# Mutation review of an antibody Fv against CopZ

Target, the Streptococcus copper chaperone CopZ: MKQTLKLKNLSCQNCVKHVTNHLLDLDGVEEVKIQLEEQLAEVATSVAYDLERYQEVLEDTIYEVEELV

Starting Fv, with heavy chain (HC) and light chain (LC) each numbered sequentially: VH: EVQLVQSGAEVKKPGESLKISCKGSGYVFTHFYIGWVRQMPGKGLEWMGLIDADNGGTEYSPSFQGQVTISADKSITTAYLQWSSLKASDTAMYYCARTTKSYSRIMSSWGQGTLVTVSS VL: DIVMTQTPLSSPVTLGQPASISCRSSQSLLDSRDDYLVSWLQQRPGQPPRLLIYEAEYRASGVPDRFSGSGAGTDFTLKISRVEAEDVGVYYCMQNFQLPFTFGGGTKVEIK

Predicted starting complex, target first:
């Protein structure tokens, strides 16, 4: 299944790699595609996570998850 | 806001038991490890071990294996560090820290510390 | 156990000048995701440790941009571009690569 996250504070390709690595660390997440200009992450996953779980994954970073689209 | 609130300072004698606590709030307790760190007076930091707040699984530093017990009660979002018989050399500041279960295992949030003084 | 060797022991610095702290590990800390699993912590006088840098180079949320981390392999550096009075304290590197986690010996930053 796919979940789409609206992100905040992504500014460069290193940020994309960083967010991708942390999202891929969640159980069941198989692929992450980030559209930097749109601040969106498309997450291909066998486990659906809620907004709070995605926010928790990035909690220690400068990046934020604003909503599940 | 993520908070780890530790129990208050303790003054004990050698041979006594002690159990100190670390209460987490502002996050889902079972999604993280809780780690324990010792700082002897005027010294650096020493990692003691951690507990999986969900299933109670523990990992200890070899230096502390068999010297302390780490436990947790997820129903009250609290982790514990416990001695069955204190020694004067246990005099130190003890910190709990929330440790991410991610590959990076970041100790991102720290308790205020519990001072344990063990003296005759 | 991985040994983290930290230098200098003490770094007296004039306000507004840079500080640089070095940490060397006894083995590579490179994770399979191409991140070095090294953290930098700040401990102000009388306070608990605070996370500054994780994965060798990323600032934790709320950390001023005058703090930066770098390094590769076994050699890692924390830099403070312009030291402020509030930066006084002891700085520790630690490795998050394998258990048991281990810390460097600490570097005291103080204003001269």

All structures and binding outcomes here were computed, and none was measured in an experiment.

## 1. HC S102D

HC S102, in CDR-H3, grazed target H22 and D25. With aspartate there, computed binding went down, and the starting Fv remained the working design. The mutant could not be placed reliably, but repulsion from target D25 was a plausible cause.

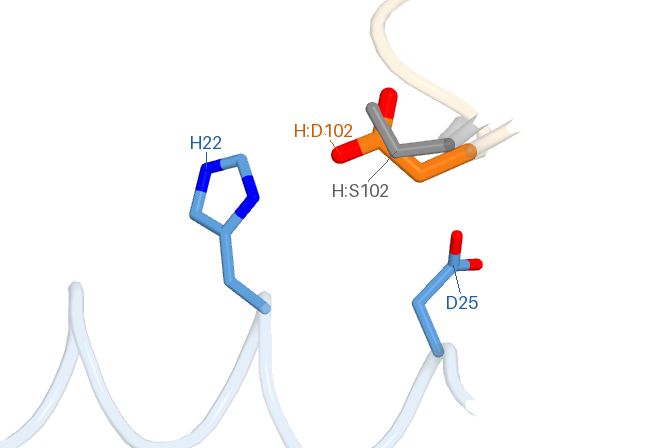
HC S102D laid onto the earlier pose near target H22 and D25, with the old side chain gray, the new one orange and target residues blue. Dashes in these pictures mark polar contacts in a single prediction; the text follows the consensus of the predictions, so the two can differ.

## 2. LC Y58S

LC Y58, in CDR-L2, hydrogen-bonded to target N14 and rested against H18. The serine mutant ranked about level and was not kept. LC S58, D35 and E57 all gained hydrogen bonds to target H18, perhaps offsetting the loss of the ring.

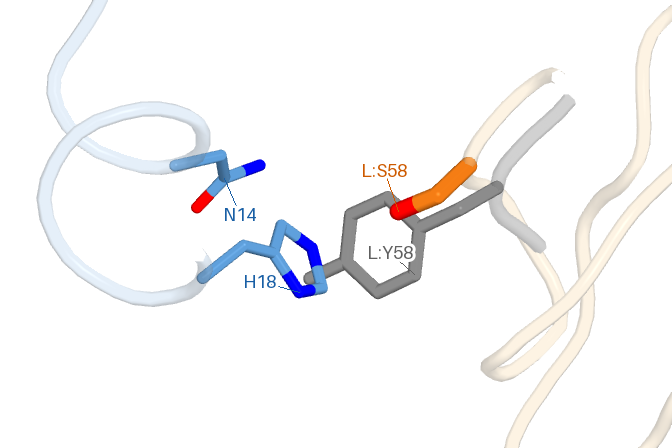
LC Y58S with target N14 and H18.

## 3. HC R98S

HC R98, in CDR-H3, formed salt bridges with target E59 and D60. Serine was predicted to impair binding, so arginine stayed. No dependable pose emerged; the mutation probably cost the attraction to this acidic loop.

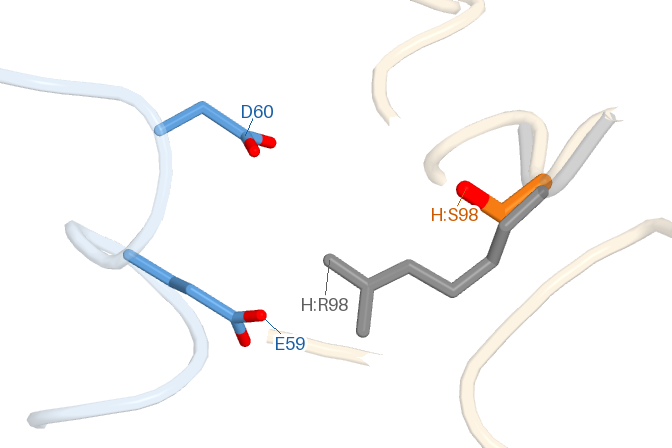
HC R98S laid onto the earlier pose near target E59 and D60.

## 4. HC S108E

HC S108, in CDR-H3, hydrogen-bonded to target D60. The glutamate mutant came out behind in the prediction and was dropped. Its placement was uncertain, though a longer, negative side chain would likely be unwelcome beside that aspartate.

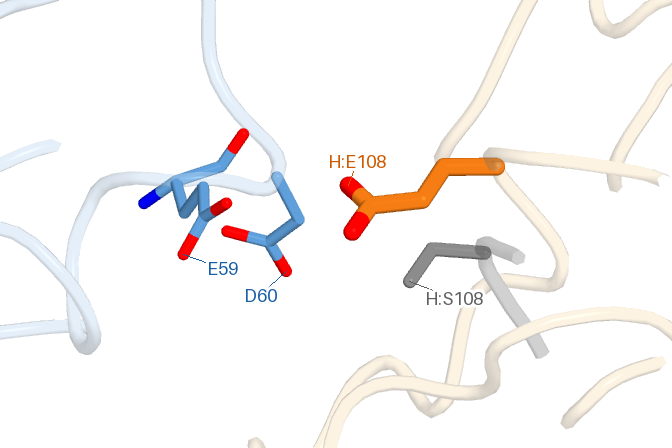
HC S108E with target E59 and D60.

## 5. HC Y103R

HC Y103, in CDR-H3, lay against target N21, H22 and D25, with a backbone hydrogen bond to D25. The mutant was predicted to bind more tightly and became the working design. Arginine leaned on target D25 and formed a salt bridge with it, while HC S102 settled against D25 and LC R33 against target L24. These gains apparently outweighed losing the HC R98 salt bridge to target D60 and the LC E55 hydrogen bond to target H18.

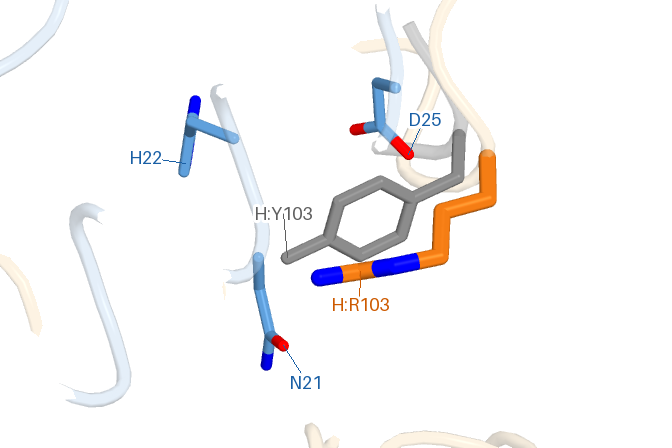
HC Y103R with target N21, H22 and D25.

## 6. LC A60V

LC A60, in CDR-L2, made only glancing contact with target D60. Computed binding went up with valine, which was carried forward. The contact stayed just as marginal, so the interface offered no clear explanation.

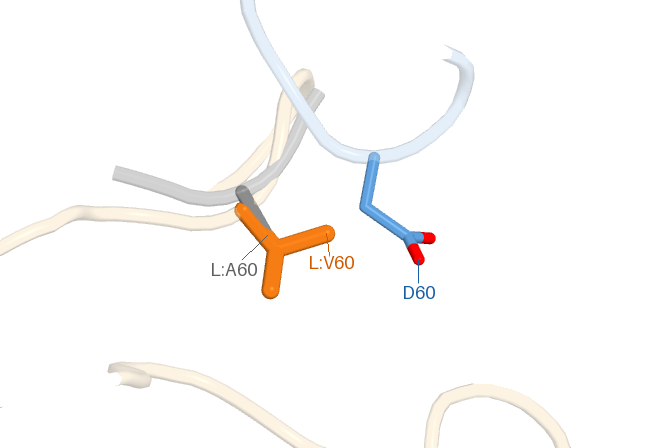
LC A60V with target D60.

## 7. HC F32N

The ring of HC F32, in CDR-H1, sat against target E56. This mutant ranked lower, and phenylalanine was retained. Asparagine held no lasting contact with the target, suggesting that a small polar group could not replace the ring's broad surface.

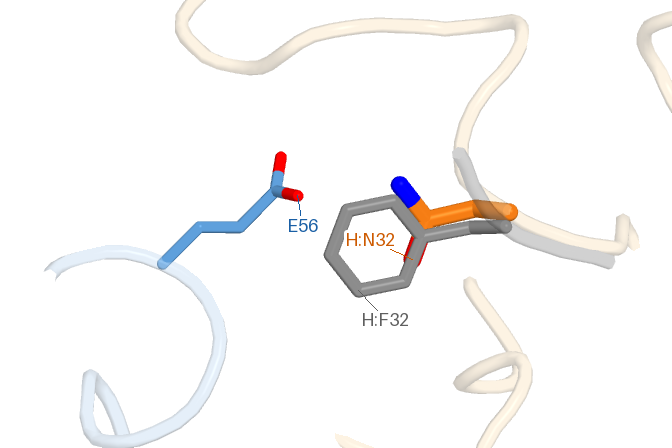
HC F32N with target E56.

## 8. LC E55N

LC E55, in CDR-L2, by now only brushed target H18 and H22. Asparagine came out ahead in the prediction and joined the working design. It had no persistent target contact itself, but the neighboring framework residue LC Y54 shifted its packing from target H18 to H22 and gained a hydrogen bond there. The benefit may therefore have been indirect.

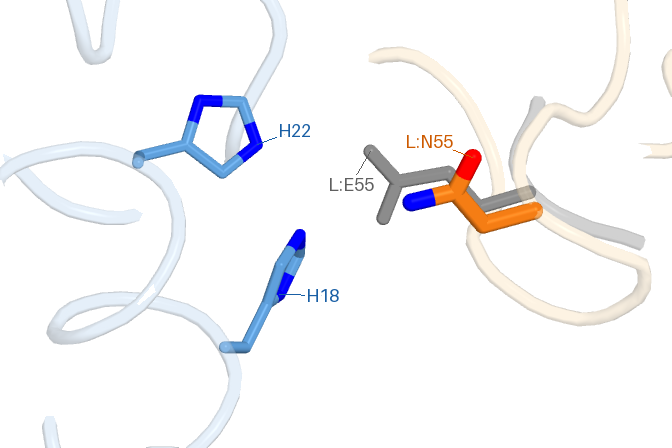
LC E55N with target H18 and H22.

## 9. HC H31Y

HC H31, in CDR-H1, nestled against target R53 and E56 and hydrogen-bonded to both. Computed binding went down sharply with tyrosine, and the mutant was set aside. No trustworthy pose was found; the larger ring may not have fitted against this helix.

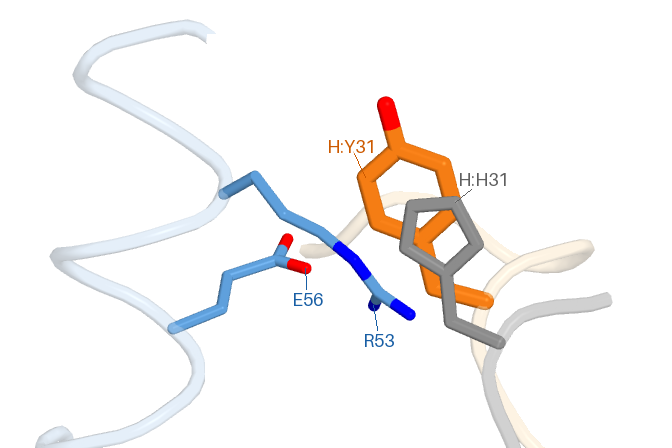
HC H31Y with target R53 and E56.

## 10. LC S61K

LC S61, in CDR-L2, shared a backbone-to-backbone hydrogen bond with target D60. Lysine was predicted to improve binding and was adopted. It kept that bond and added packing against target T61, while the HC S108 hydrogen bond to target D60, which had lapsed, returned. Longer reach and a positive charge near the acidic loop probably helped.

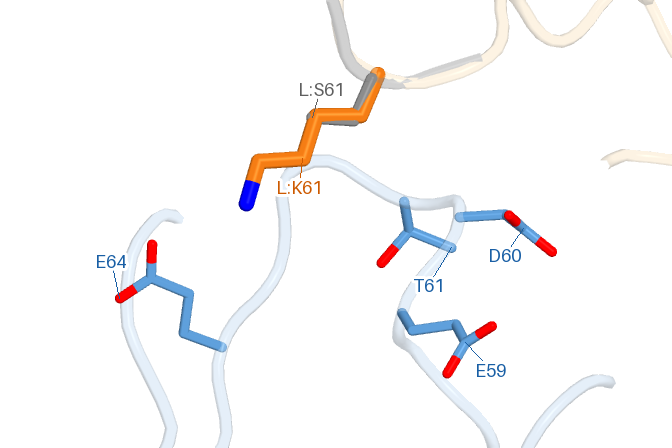
LC S61K with target E59, D60, T61 and E64.

## 11. HC H31N

HC H31 still met target R53 and E56 through packing and hydrogen bonds. The asparagine mutant was predicted to bind more weakly, so histidine stayed. Asparagine touched both residues but hydrogen-bonded only to E56, and HC S108 lost its bond to target D60. The smaller amide seemed only a partial substitute for the ring.

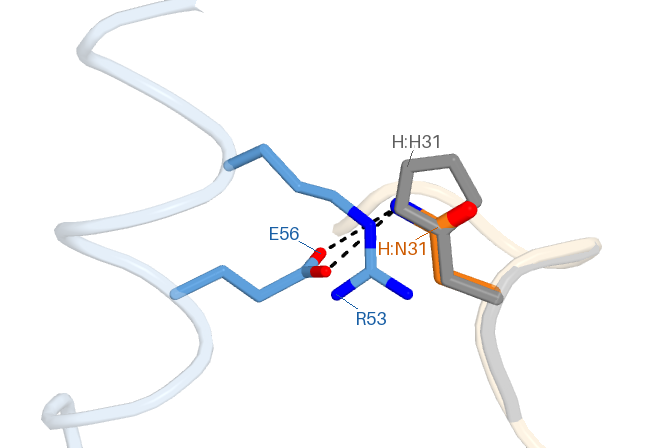
HC H31N with target R53 and E56.

## 12. HC I106Y

HC I106, in CDR-H3, scarcely reached target H22 and D60. The tyrosine mutant ranked higher and became the working design. Tyrosine pressed against target D60 and hydrogen-bonded to it, while HC S108 gave up its own bond there. A side chain offering both a ring and a hydroxyl likely engaged the aspartate more fully.

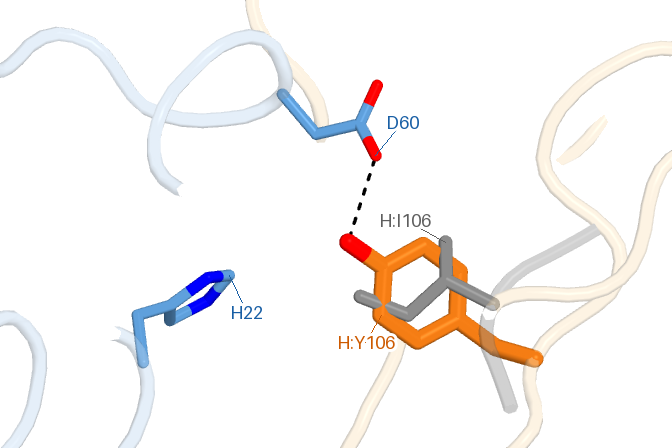
HC I106Y with target H22 and D60.

## 13. LC Y58P

At this stage LC Y58 simply rested on target H18. Proline was predicted to impair binding and was not taken up. It also lay against H18, so the contacts did not explain the result. Since serine had been tolerated earlier, proline's constraint on the loop backbone was a possible cause.

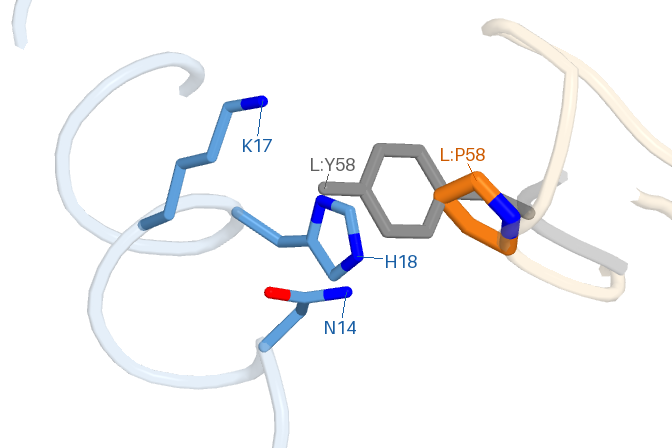
LC Y58P with target N14, K17 and H18.

## 14. LC K61R

LC K61 held its backbone hydrogen bond with target D60 and lay along T61. Arginine left computed binding essentially unchanged, and lysine remained. The new residue kept the D60 bond, contacted target E59 and T61, and hydrogen-bonded to the backbone of E59, T61 and Y63. The cost of immobilizing a flexible side chain may have cancelled these gains.

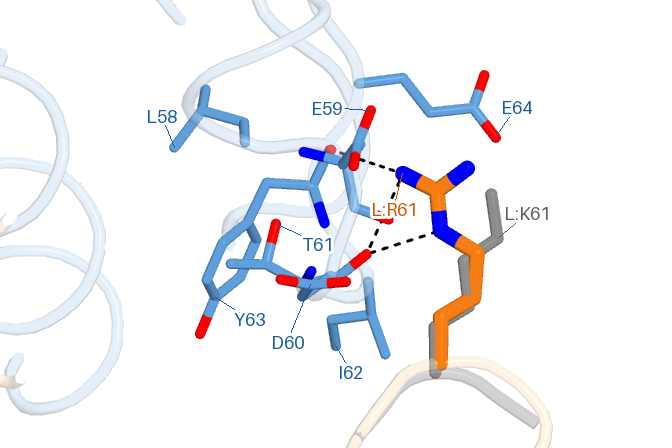
LC K61R with target L58 through E64.

## 15. HC H31K

HC H31 now sat against target R53 and E56, hydrogen-bonding to E56. The lysine mutant came out far behind in the prediction and was discarded. It lost the E56 contacts and brought its positive charge close to target R53, making repulsion a likely contributor.

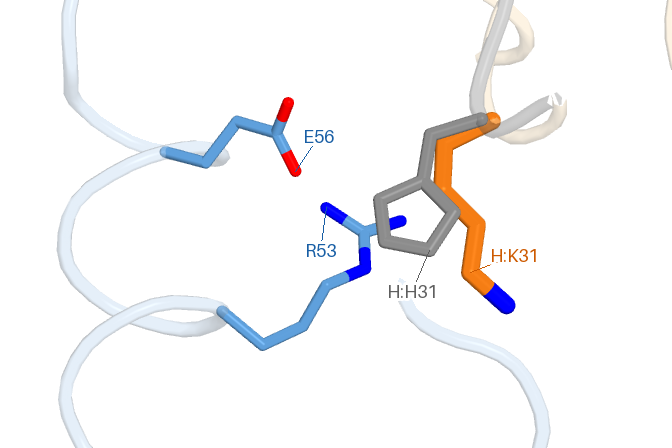
HC H31K with target R53 and E56.

## 16. LC D34S

LC D34, in CDR-L1, hydrogen-bonded through its backbone to target K17. The serine mutant ranked about the same, leaving the working design as it was. The bond persisted, which suggested that the acidic side chain contributed little.

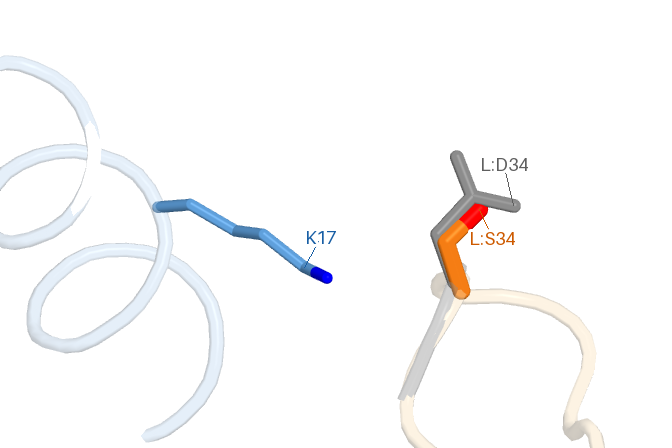
LC D34S with target K17.

## 17. LC D34W

Tryptophan next replaced LC D34, whose link to the target was still the backbone bond to K17. Computed binding held steady, and aspartate was kept. The bond survived with a bulky residue as it had with a small one, presumably because it required only the main chain.

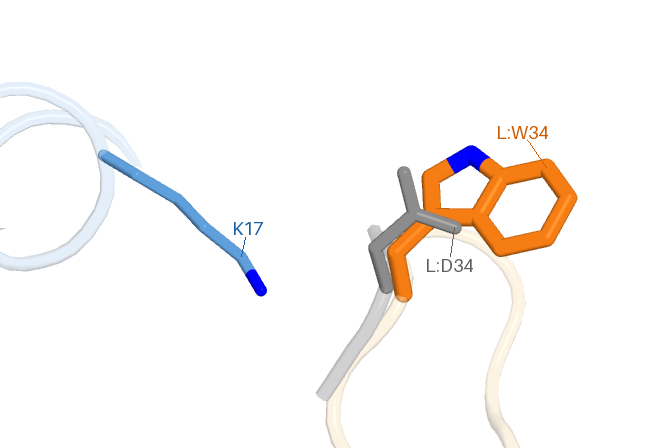
LC D34W with target K17.

## The resulting design

The best design overall carried HC Y103R + HC I106Y + LC E55N + LC A60V + LC S61K. It ranked far higher than the starting Fv, and its interface was predicted with confidence.

Its sequence: VH: EVQLVQSGAEVKKPGESLKISCKGSGYVFTHFYIGWVRQMPGKGLEWMGLIDADNGGTEYSPSFQGQVTISADKSITTAYLQWSSLKASDTAMYYCARTTKSRSRYMSSWGQGTLVTVSS VL: DIVMTQTPLSSPVTLGQPASISCRSSQSLLDSRDDYLVSWLQQRPGQPPRLLIYNAEYRVKGVPDRFSGSGAGTDFTLKISRVEAEDVGVYYCMQNFQLPFTFGGGTKVEIK

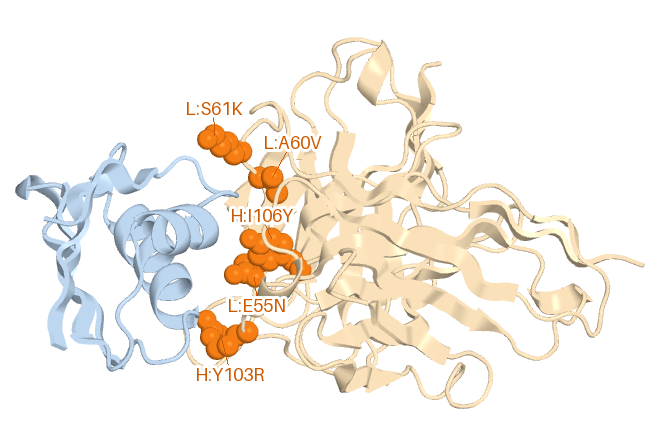
The whole final complex, with the target pale blue, the binder pale orange and side chains that differ from the start as orange spheres.

## What the predictions favored

At the target's E59–T61 loop, the predictions favored positive charge and hydrogen-bond donors: HC R98 for E59, HC Y106 for D60, and lysine or arginine at LC 61 alongside T61. Valine was preferred to alanine at nearby LC 60, for reasons that remained unclear.

Target D25 likewise suited basic neighbors. LC R33 formed a salt bridge with it, and arginine outranked tyrosine at HC 103, although HC R103 retained only a backbone hydrogen bond to D25 in the final model. Along the same helix, LC D35 paired with target K17 and hydrogen-bonded to N21, while LC Y54 engaged target H18 and H22, with neutral asparagine preferred to glutamate at LC 55.

Against target R53 and E56, the predictions favored histidine at HC 31 over every replacement tried, with the ring of HC F32 beside it.

The changes to avoid were, above all, tyrosine or lysine at HC 31, followed by acids at HC 102 or 108, loss of the HC R98 charge, asparagine at HC 31 or 32, and proline at LC 58. LC 34, which bonded through its backbone, accepted small and large side chains alike with no predicted gain.